Scientist: How does a small protein grip a surface that mixes nonpolar side chains with charged ones that are costly to strip of water? The target is a catechol 2,3-dioxygenase-like lactoylglutathione lyase family enzyme from Pseudomonadota, and the binder is a helical, 94-residue minibinder.

The target sequence is: MTLQIDHISLSVANLNNAEKFYDAIMPILGAEKVGQSADALRYGVRNRSSSHNHSYLTIFEVQNSTNSTANHWCFRVDEREKVDAFYAQGIANRGRDAGKPGLRAEYHEGYYAAFLIDPSGNKIEAVCHSL

The starting binder is: QSDEERSEEIQEILEELEEYDEIYREIAEIVAALMIKGMDLDTLIERLRAAVAAVLASGGADFEDENGNNVQDIFFGGDEELRAKFLRMKRLAQ

In silico complex, binder last:
């Protein structure tokens, strides 16, 4: 058995701004919106018959949340164009630049990635491993 | 001025359109495309300020100046290669 991340959660200060941002980027990352409540957004693989393939991101609204860019989450995509689209759609929907799409050859030859800060200060990366 | 300070300035200018959600998205999407293409950030800021000023002067909706220039014309001018890259990126978002 290999390590798998079942789910993660992030804190945001304003759910409406987070919704604009995450609704724009999560489909590009291959996750659909699967739930919403007064204080949370949920994205993942829709469970139609089993929880065994469950993978979730939950966004919680937390009053006065403080977030650090010392930590970040990285999502893998299978095309460089999806890294570009992730970046452009994040910027278009209340995100901030934290690293333009480009090669990061110091990691390896085909490491193509972009970084964003969400509206509440969470650092998010998309990466494509290709040559 | 550092690239971080320039990125902060870009965000501040975009926020002037905060109430105009649709045009905010269009302009921000163009800005992102130009950043990906590696446009000089000072030039990008200059064009962004011009576009925002024109949108605010027109009242925010369905921007087109009296000469028929839309937001894309301000950013791209006659650079067909740059416009084509933007259009390709826009299709991936659909």
């Amino acid at each position: 058995m290999t390590l798998q991340i079942d789910h993660i959660s992030l804190s945001v200060a304003n759910l409406n701004n987070a919704e604009k941002f995450y609704d724009a980027i999560m489909p590009i990352l291959g996750a659909e919106k699967v739930g919403q409540s007064a204080d949370a957004l949920r994205y993942g693989v829709r469970n139609r018959s089993s929880s065994h393939n469950h993978s979730y991101l939950t966004i919680f609204e937390v009053q006065n949340s403080t977030n650090s860019t010392a930590n970040h989450w990285c999502f893998r995509v299978d095309e460089r164009e999806k890294v570009d689209a992730f970046y452009a759609q994040g910027i278009a929907n209340r995100g901030r630049d934290a690293g333009k799409p480009g090669l990061r050859a110091e990691y390896h030859e085909g490491y193509y990635a972009a970084f964003l800060i969400d509206p509440s200060g969470n650092k998010i990366e998309a990466v494509c491993h290709s040559l | 001025q550092s690239d971080e300070e320039r990125s902060e300035e870009i965000q501040e200018i975009l926020e002037e359109l905060e109430e105009y959600d649709e045009i905010y998205r269009e302009i921000a999407e163009i800005v992102a495309a130009l950043m990906i293409k590696g446009m000089d950030l000072d030039t990008l800021i200059e064009r962004l300020r011009a576009a925002v000023a024109a949108v605010l002067a027109s009242g925010g909706a369905d921007f087109e100046d009296e000469n028929g220039n839309n937001v894309q014309d301000i950013f791209f001018g006659g650079d067909e290669e740059l416009r084509a890259k933007f259009l390709r990126m826009k299709r991936l978002a659909q």

Colleague: The structures here are modelled, so every effect on binding is a prediction rather than a measurement. Each mutant is built on and compared with the reference, the best design so far.

Scientist: Does changing the binder's Ile36 to Tyr weaken the interaction?

Colleague: Yes, the predicted interaction weakens. Ile36, in helix 2, rests against the target's Asp84, Tyr87 and Pro101. The mutant cannot be placed reliably, so I can only infer that the ring is too bulky there.

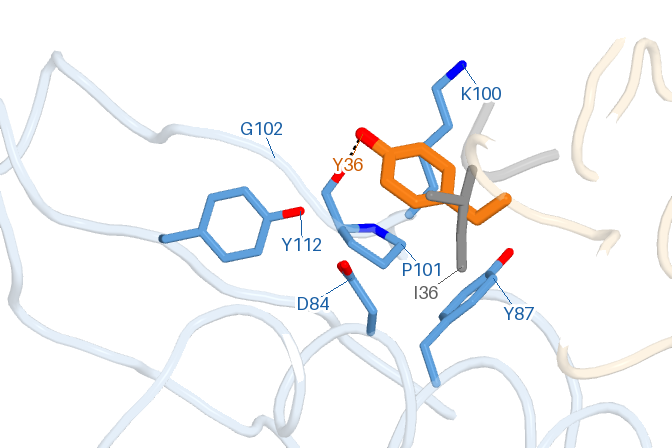
Ile36 to Tyr, with the old side chain gray, the new one orange, and target residues including Asp84, Tyr87 and Pro101 blue. Only one of the repeated predictions is pictured each time, with dashes for its possible hydrogen bonds; the text follows the consensus of the predictions, so the two can differ.

Scientist: Should I expect Lys85 to Arg to leave binding intact, or change it?

Colleague: Expect it to stay intact. Lys85, in helix 5, only grazes the target's Asp84, and arginine keeps the charge without finding a lasting partner. Lysine stays.

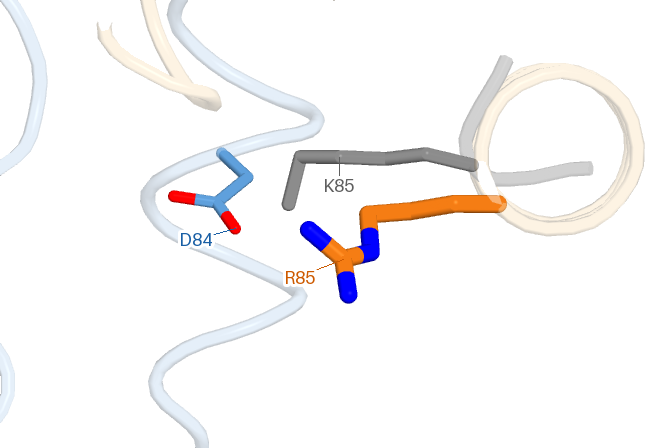
Lys85 to Arg, beside the target's Asp84.

Scientist: What would you expect from Ala32 to Ser with Ala93 to Leu?

Colleague: Expect much weaker binding. Ala32 in helix 2 lies against the target's Tyr87 and Ala88, and Ala93 in helix 5 against its Gln89. The mutant's placement is uncertain. Burying a hydroxyl may be costly, but this pair doesn't separate the causes.

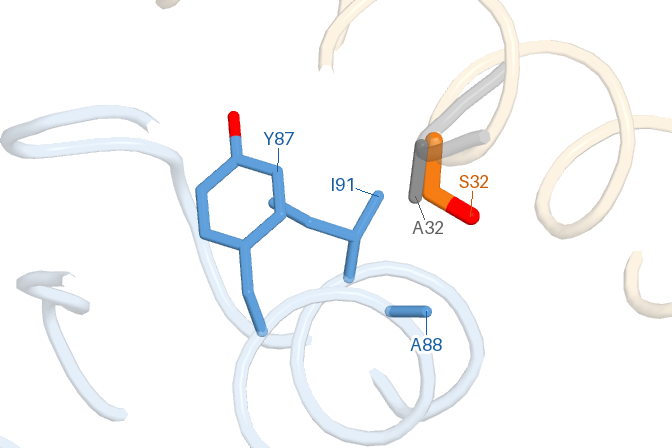
Ala32 to Ser, with the target's Tyr87, Ala88 and Ile91.

Scientist: Is a mutant with Glu18 to Ala, Arg25 to Asp and Met35 to Tyr worth synthesizing for tighter binding?

Colleague: No, it is predicted to bind worse. Glu18, in a loop, brushes the target's Arg94. In helix 2, Arg25 meets the target's Asn93, while Met35 skims its Tyr87, Asp97 and Lys100. Charge and bulk shift together, and no dependable arrangement emerges to show which matters.

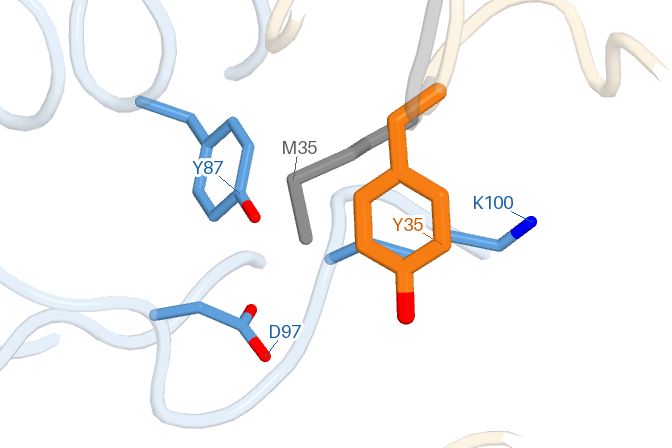
Met35 to Tyr, with the target's Tyr87, Asp97 and Lys100.

Scientist: Does the binder bind better with Ala28 to Leu?

Colleague: No, modelled binding is worse. Ala28, in helix 2, sits against Ile91 and Ala92 of a target helix. The mutant has no clear fit, perhaps because leucine holds the helices apart where a methyl group lets them approach.

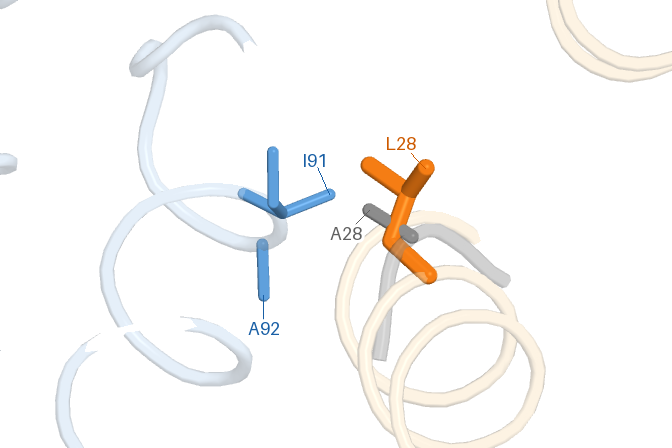
Ala28 to Leu, with the target's Ile91 and Ala92.

Scientist: Could you help me understand how Arg25 to Ser, together with Ala28 to Leu, affects recognition?

Colleague: Predicted recognition suffers greatly, and the binder's position is unresolved. The drop exceeds that for Leu28 alone, suggesting an added cost from shortening the side chain that reaches the target's Asn93.

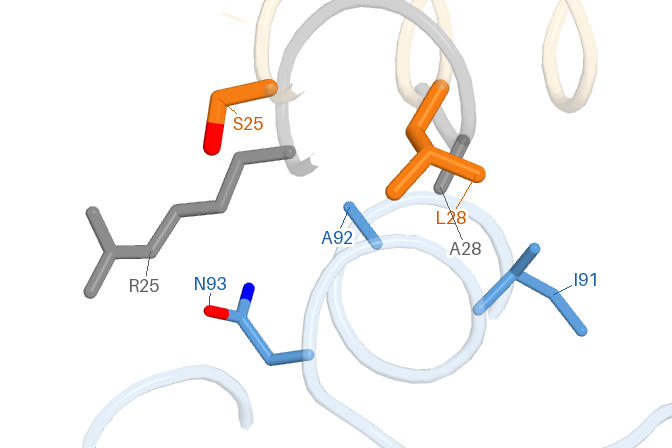
Ala28 to Leu and Arg25 to Ser, with the target's Ile91, Ala92 and Asn93.

Scientist: Does Glu66 to Ala weaken the interaction?

Colleague: No, the computed interaction is essentially unaffected. Neither side chain at this loop position keeps contact with the target, and Glu66 stays.

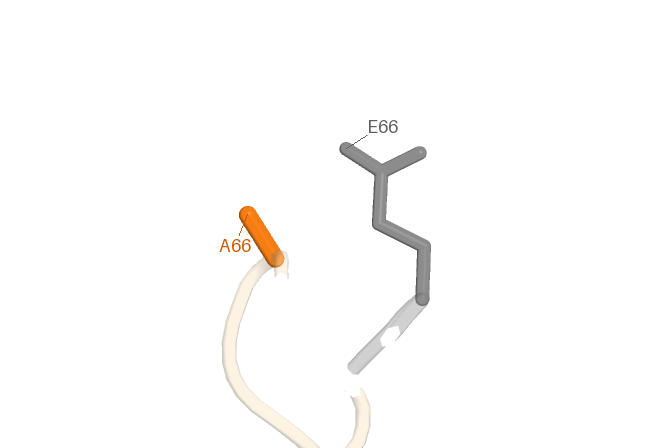
Glu66 to Ala, with the old binder overlaid on the new pose and no target residue near enough to draw.

Scientist: Should Arg25 to Gly with Ala28 to Met leave binding intact, or change it?

Colleague: Change it, much for the worse, the prediction says. No trustworthy complex emerges. Methionine may crowd the target's Ile91 and Ala92, while glycine offers its Asn93 no side chain and tends to loosen helices.

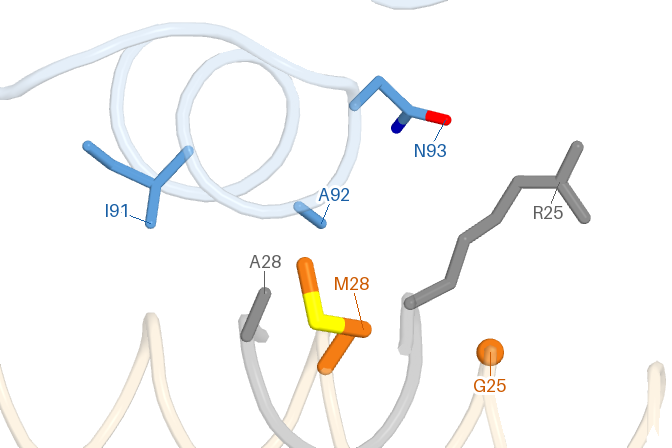
Ala28 to Met and Arg25 to Gly, with the target's Ile91, Ala92 and Asn93.

Scientist: What would you expect from Glu18 to Asp?

Colleague: Expect stronger binding. Glutamate hardly engages the target's Arg94, whereas aspartate forms a salt bridge and a backbone hydrogen bond with it. The charge is the same, so the shorter side chain presumably offers better geometry. This becomes the reference.

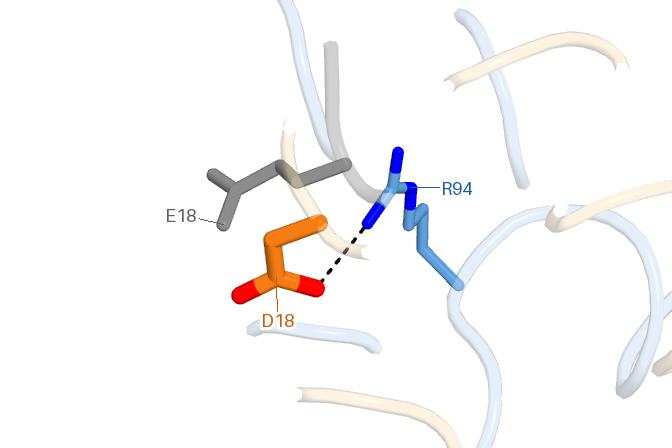
Glu18 to Asp, beside the target's Arg94.

Scientist: Is Glu8 to Arg with Ala32 to Ile worth synthesizing?

Colleague: No, it is predicted to bind far worse. Glu8, in helix 1, has no regular target partner, but Ala32 now nestles among the target's Tyr87, Ala88 and Ile91. Branched isoleucine may overfill that space, though the changes are paired and the resulting geometry is uncertain.

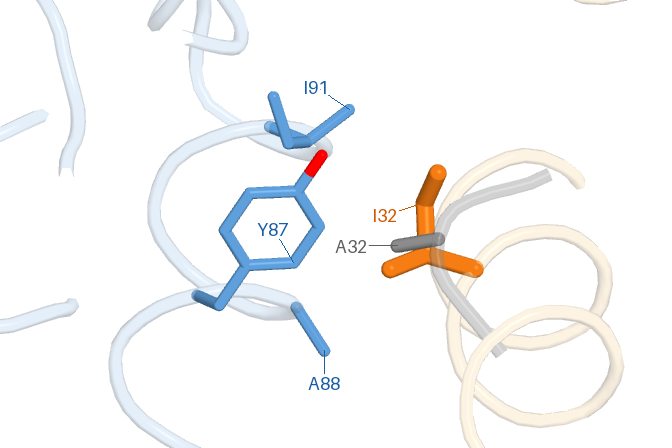
Ala32 to Ile, with the target's Tyr87, Ala88 and Ile91.

Scientist: Does it bind better with Gln11 to Asp, Arg25 to Leu and Leu92 to His?

Colleague: No, far worse, by prediction. Gln11 in helix 1 lies along the target's Arg96, Arg25 now leans on its Ala92, and Leu92 in helix 5 just reaches its Glu81. With separate regions altered and no convincing placement, the contacts don't identify a cause.

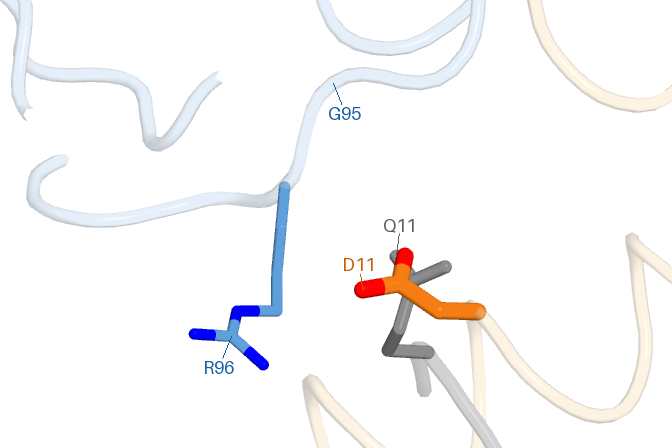
Gln11 to Asp, with the target's Gly95 and Arg96.

Scientist: How do Ala32 to Met, Met35 to Val and Ile36 to Tyr together affect recognition?

Colleague: Modelled recognition suffers badly. In the reference, Met35 contacts the target's Asp97, while Ala32 and Ile36 both meet its Tyr87. The mutant finds no settled position. Tyr36 is already unfavorable alone, and Met32 plausibly adds crowding.

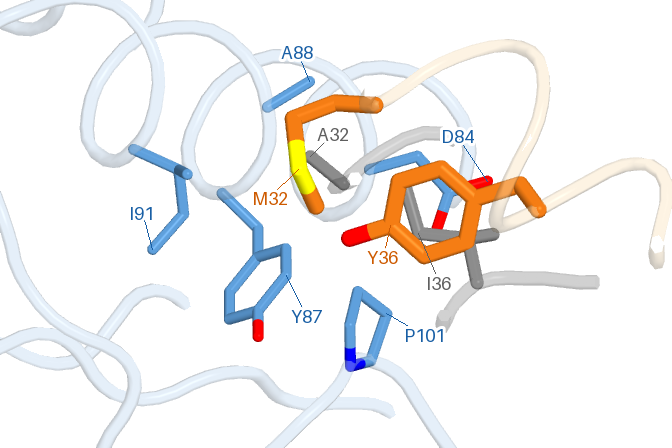
Ile36 to Tyr and Ala32 to Met, with the target's Asp84, Tyr87, Ala88, Ile91 and Pro101.

Scientist: Does Ser7 to Ile weaken the interaction?

Colleague: No, the predicted interaction tightens. Ser7, in helix 1, hydrogen-bonds to the target's Asp97. Isoleucine presses against that residue instead, and the binder's Gln11 gains a hydrogen bond to its backbone. Together these seem to outweigh the lost bond, and Ile7 joins the reference.

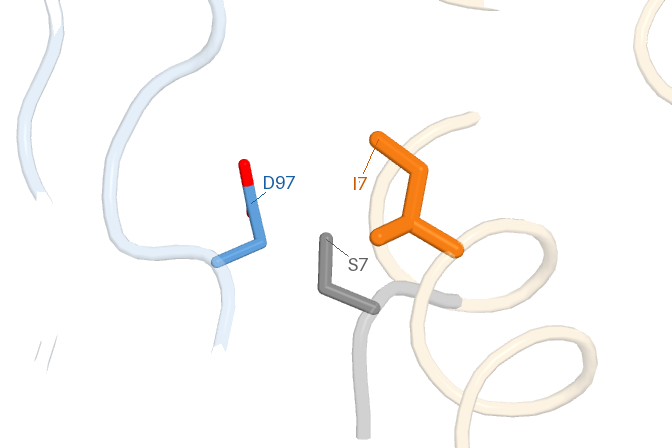
Ser7 to Ile, beside the target's Asp97.

Scientist: Should Arg88 to Asn with Ala93 to Leu leave binding intact, or change it?

Colleague: Leave it intact, as modelled. In helix 5, Asn88 gives up a salt bridge to the target's Glu81, and position 93 shifts from the target's Gln89 to its Ala85. The binder's Glu29, Ala32 and Leu92 also lose contacts with the target's Gln89, Tyr87 and Glu81, respectively. The contacts don't explain why this costs so little. Neither change is kept, but tolerance of Leu93 here casts suspicion on Ser32 earlier.

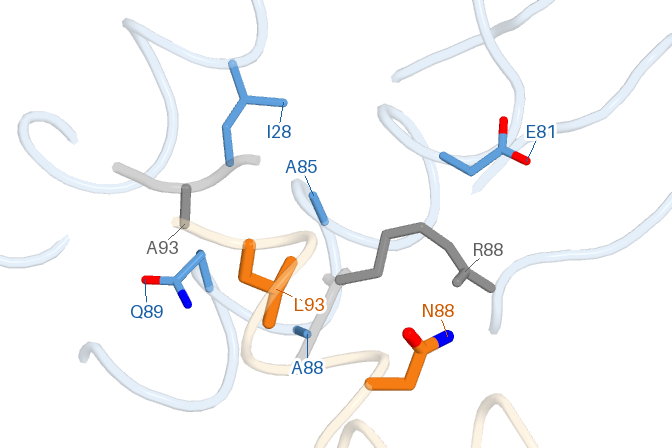
Ala93 to Leu and Arg88 to Asn, with target residues including Glu81, Ala85 and Gln89.

Scientist: What would you expect from Arg25 to Met?

Colleague: Expect roughly unchanged binding. Arginine rests on the target's Ala92, while methionine lightly brushes its Ala92 and Asn93. Elsewhere, the binder's Lys85 gains a salt bridge to the target's Asp84. Length may matter more than charge at position 25. The reference keeps arginine.

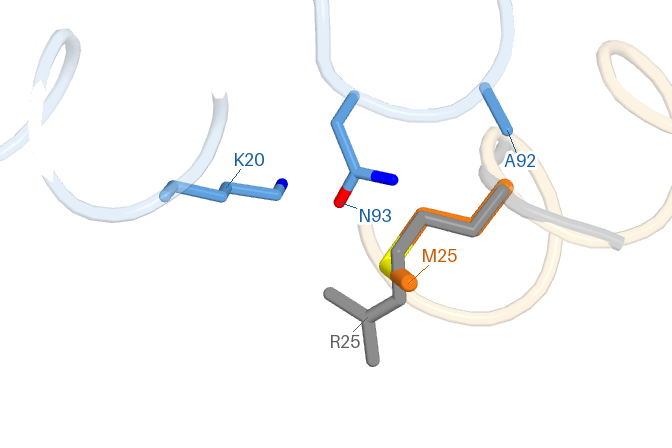
Arg25 to Met, with the target's Lys20, Ala92 and Asn93.

Scientist: Is Met35 to Val with Glu64 to Lys worth synthesizing?

Colleague: Yes, likely, since predicted binding improves. Met35 lies against the target's Tyr87 in this reference, whereas valine meets its Lys100. The binder's Asp3 gains a salt bridge to that lysine, and Gln11 a hydrogen bond to the target's Gly95 backbone. Loop position 64 stays out of contact, so valine is the likelier contributor, though it isn't isolated. Both changes carry forward.

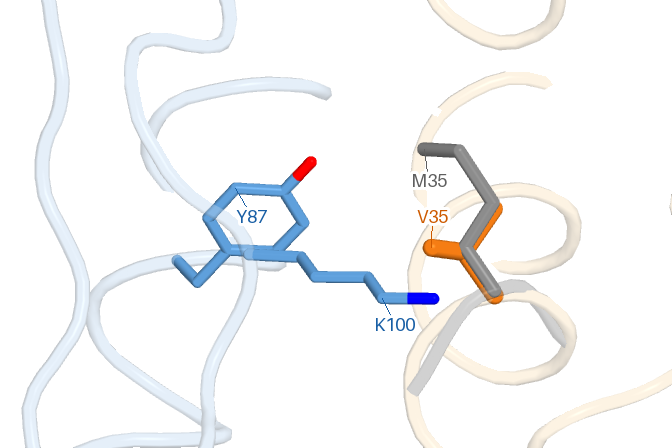
Met35 to Val, with the target's Tyr87 and Lys100.

Scientist: Does it bind better with Glu29 to Ala, Lys85 to Tyr and Leu87 to Ala?

Colleague: Yes, computed binding is better. In helix 2, position 29 trades a hydrogen bond to the target's Gln89 for faint contact with its Ala88 and Ala92. Where Lys85 has no stable partner, tyrosine lies across the target's Glu81 and Asp84 and hydrogen-bonds to the latter. Binder position 87, in helix 5, remains off the interface. Tyrosine may drive the gain, but the three are judged together, and all enter the reference.

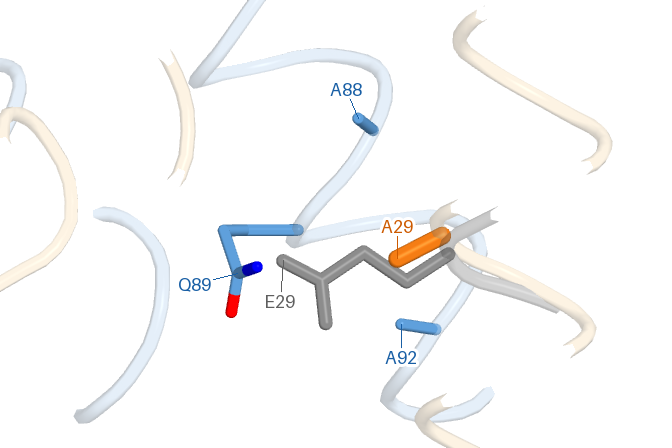
Glu29 to Ala, with the target's Ala88, Gln89 and Ala92.

Scientist: I wonder how Val35 to Leu, Ser58 to Thr and Leu92 to Ala affect recognition.

Colleague: Predicted recognition suffers severely. Leu92 covers the target's Glu81, Lys82 and Ala85, while alanine reaches only Glu81. Leu35 replaces valine's packing with a backbone hydrogen bond to the target's Lys100, and position 58, in helix 3, stays uninvolved. The binder also loses Asp3's salt bridge and Gln11's hydrogen bonds to the target backbone. A new bridge from its Glu15 to the target's Arg96 apparently cannot compensate.

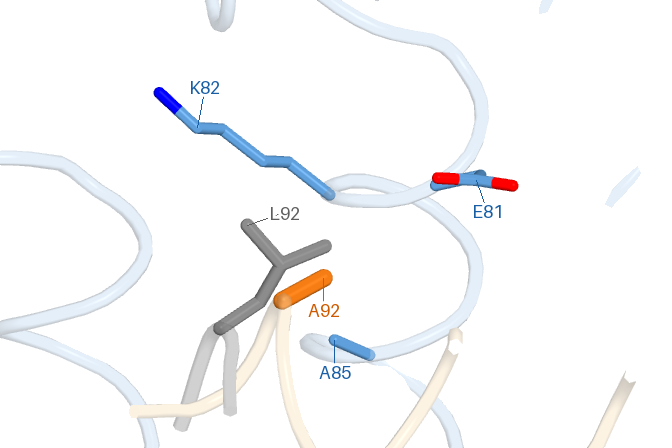
Leu92 to Ala, with the target's Glu81, Lys82 and Ala85.

Scientist: Which design ranks best overall?

Colleague: The one carrying Ser7 to Ile, Glu18 to Asp, Glu29 to Ala, Met35 to Val, Glu64 to Lys, Lys85 to Tyr and Leu87 to Ala. It is predicted to bind far better than the start, with a confidently modelled interface.

Its sequence is: QSDEERIEEIQEILEELDEYDEIYREIAAIVAALVIKGMDLDTLIERLRAAVAAVLASGGADFKDENGNNVQDIFFGGDEELRAYFARMKRLAQ

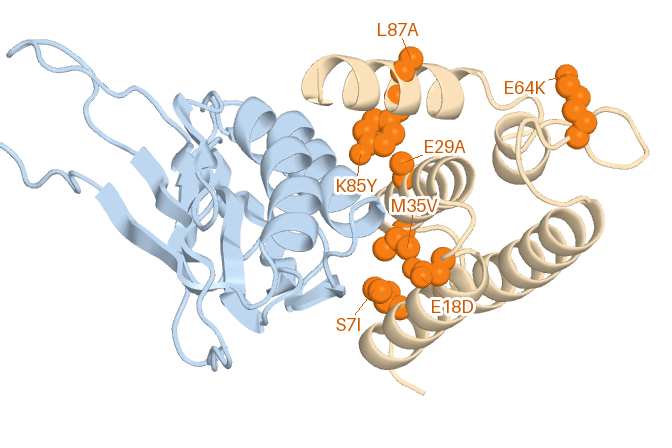
The final complex, with the target pale blue, the binder pale orange, and side chains that differ from the start as orange spheres.

Scientist: So what does this target want from a binder?

Colleague: The predictions favor a close nonpolar fit along helix 2: small Ala28 and Ala32 against the target's Tyr87, Ala88, Ile91 and Ala92, Ile36 beside its Pro101, and probably a long side chain at binder position 25.

Around that core, they favor well-placed polar groups backed by packing. The binder's Asp18 and Asp21 pair with the target's Arg94, and Asp3 and Val35 engage its Lys100. Ile7 rests on the target's Asp97, while Gln11 hydrogen-bonds to the nearby target backbone. From helix 5, Tyr85 and Arg88 engage the target's acidic Asp84 and Glu81, with Met89 and Leu92 adding nonpolar contact.

They argue against extra bulk at binder position 28 and tyrosine at 36. Less certainly, because those changes come in combinations, they also disfavor a polar or larger residue at 32 and trimming Leu92.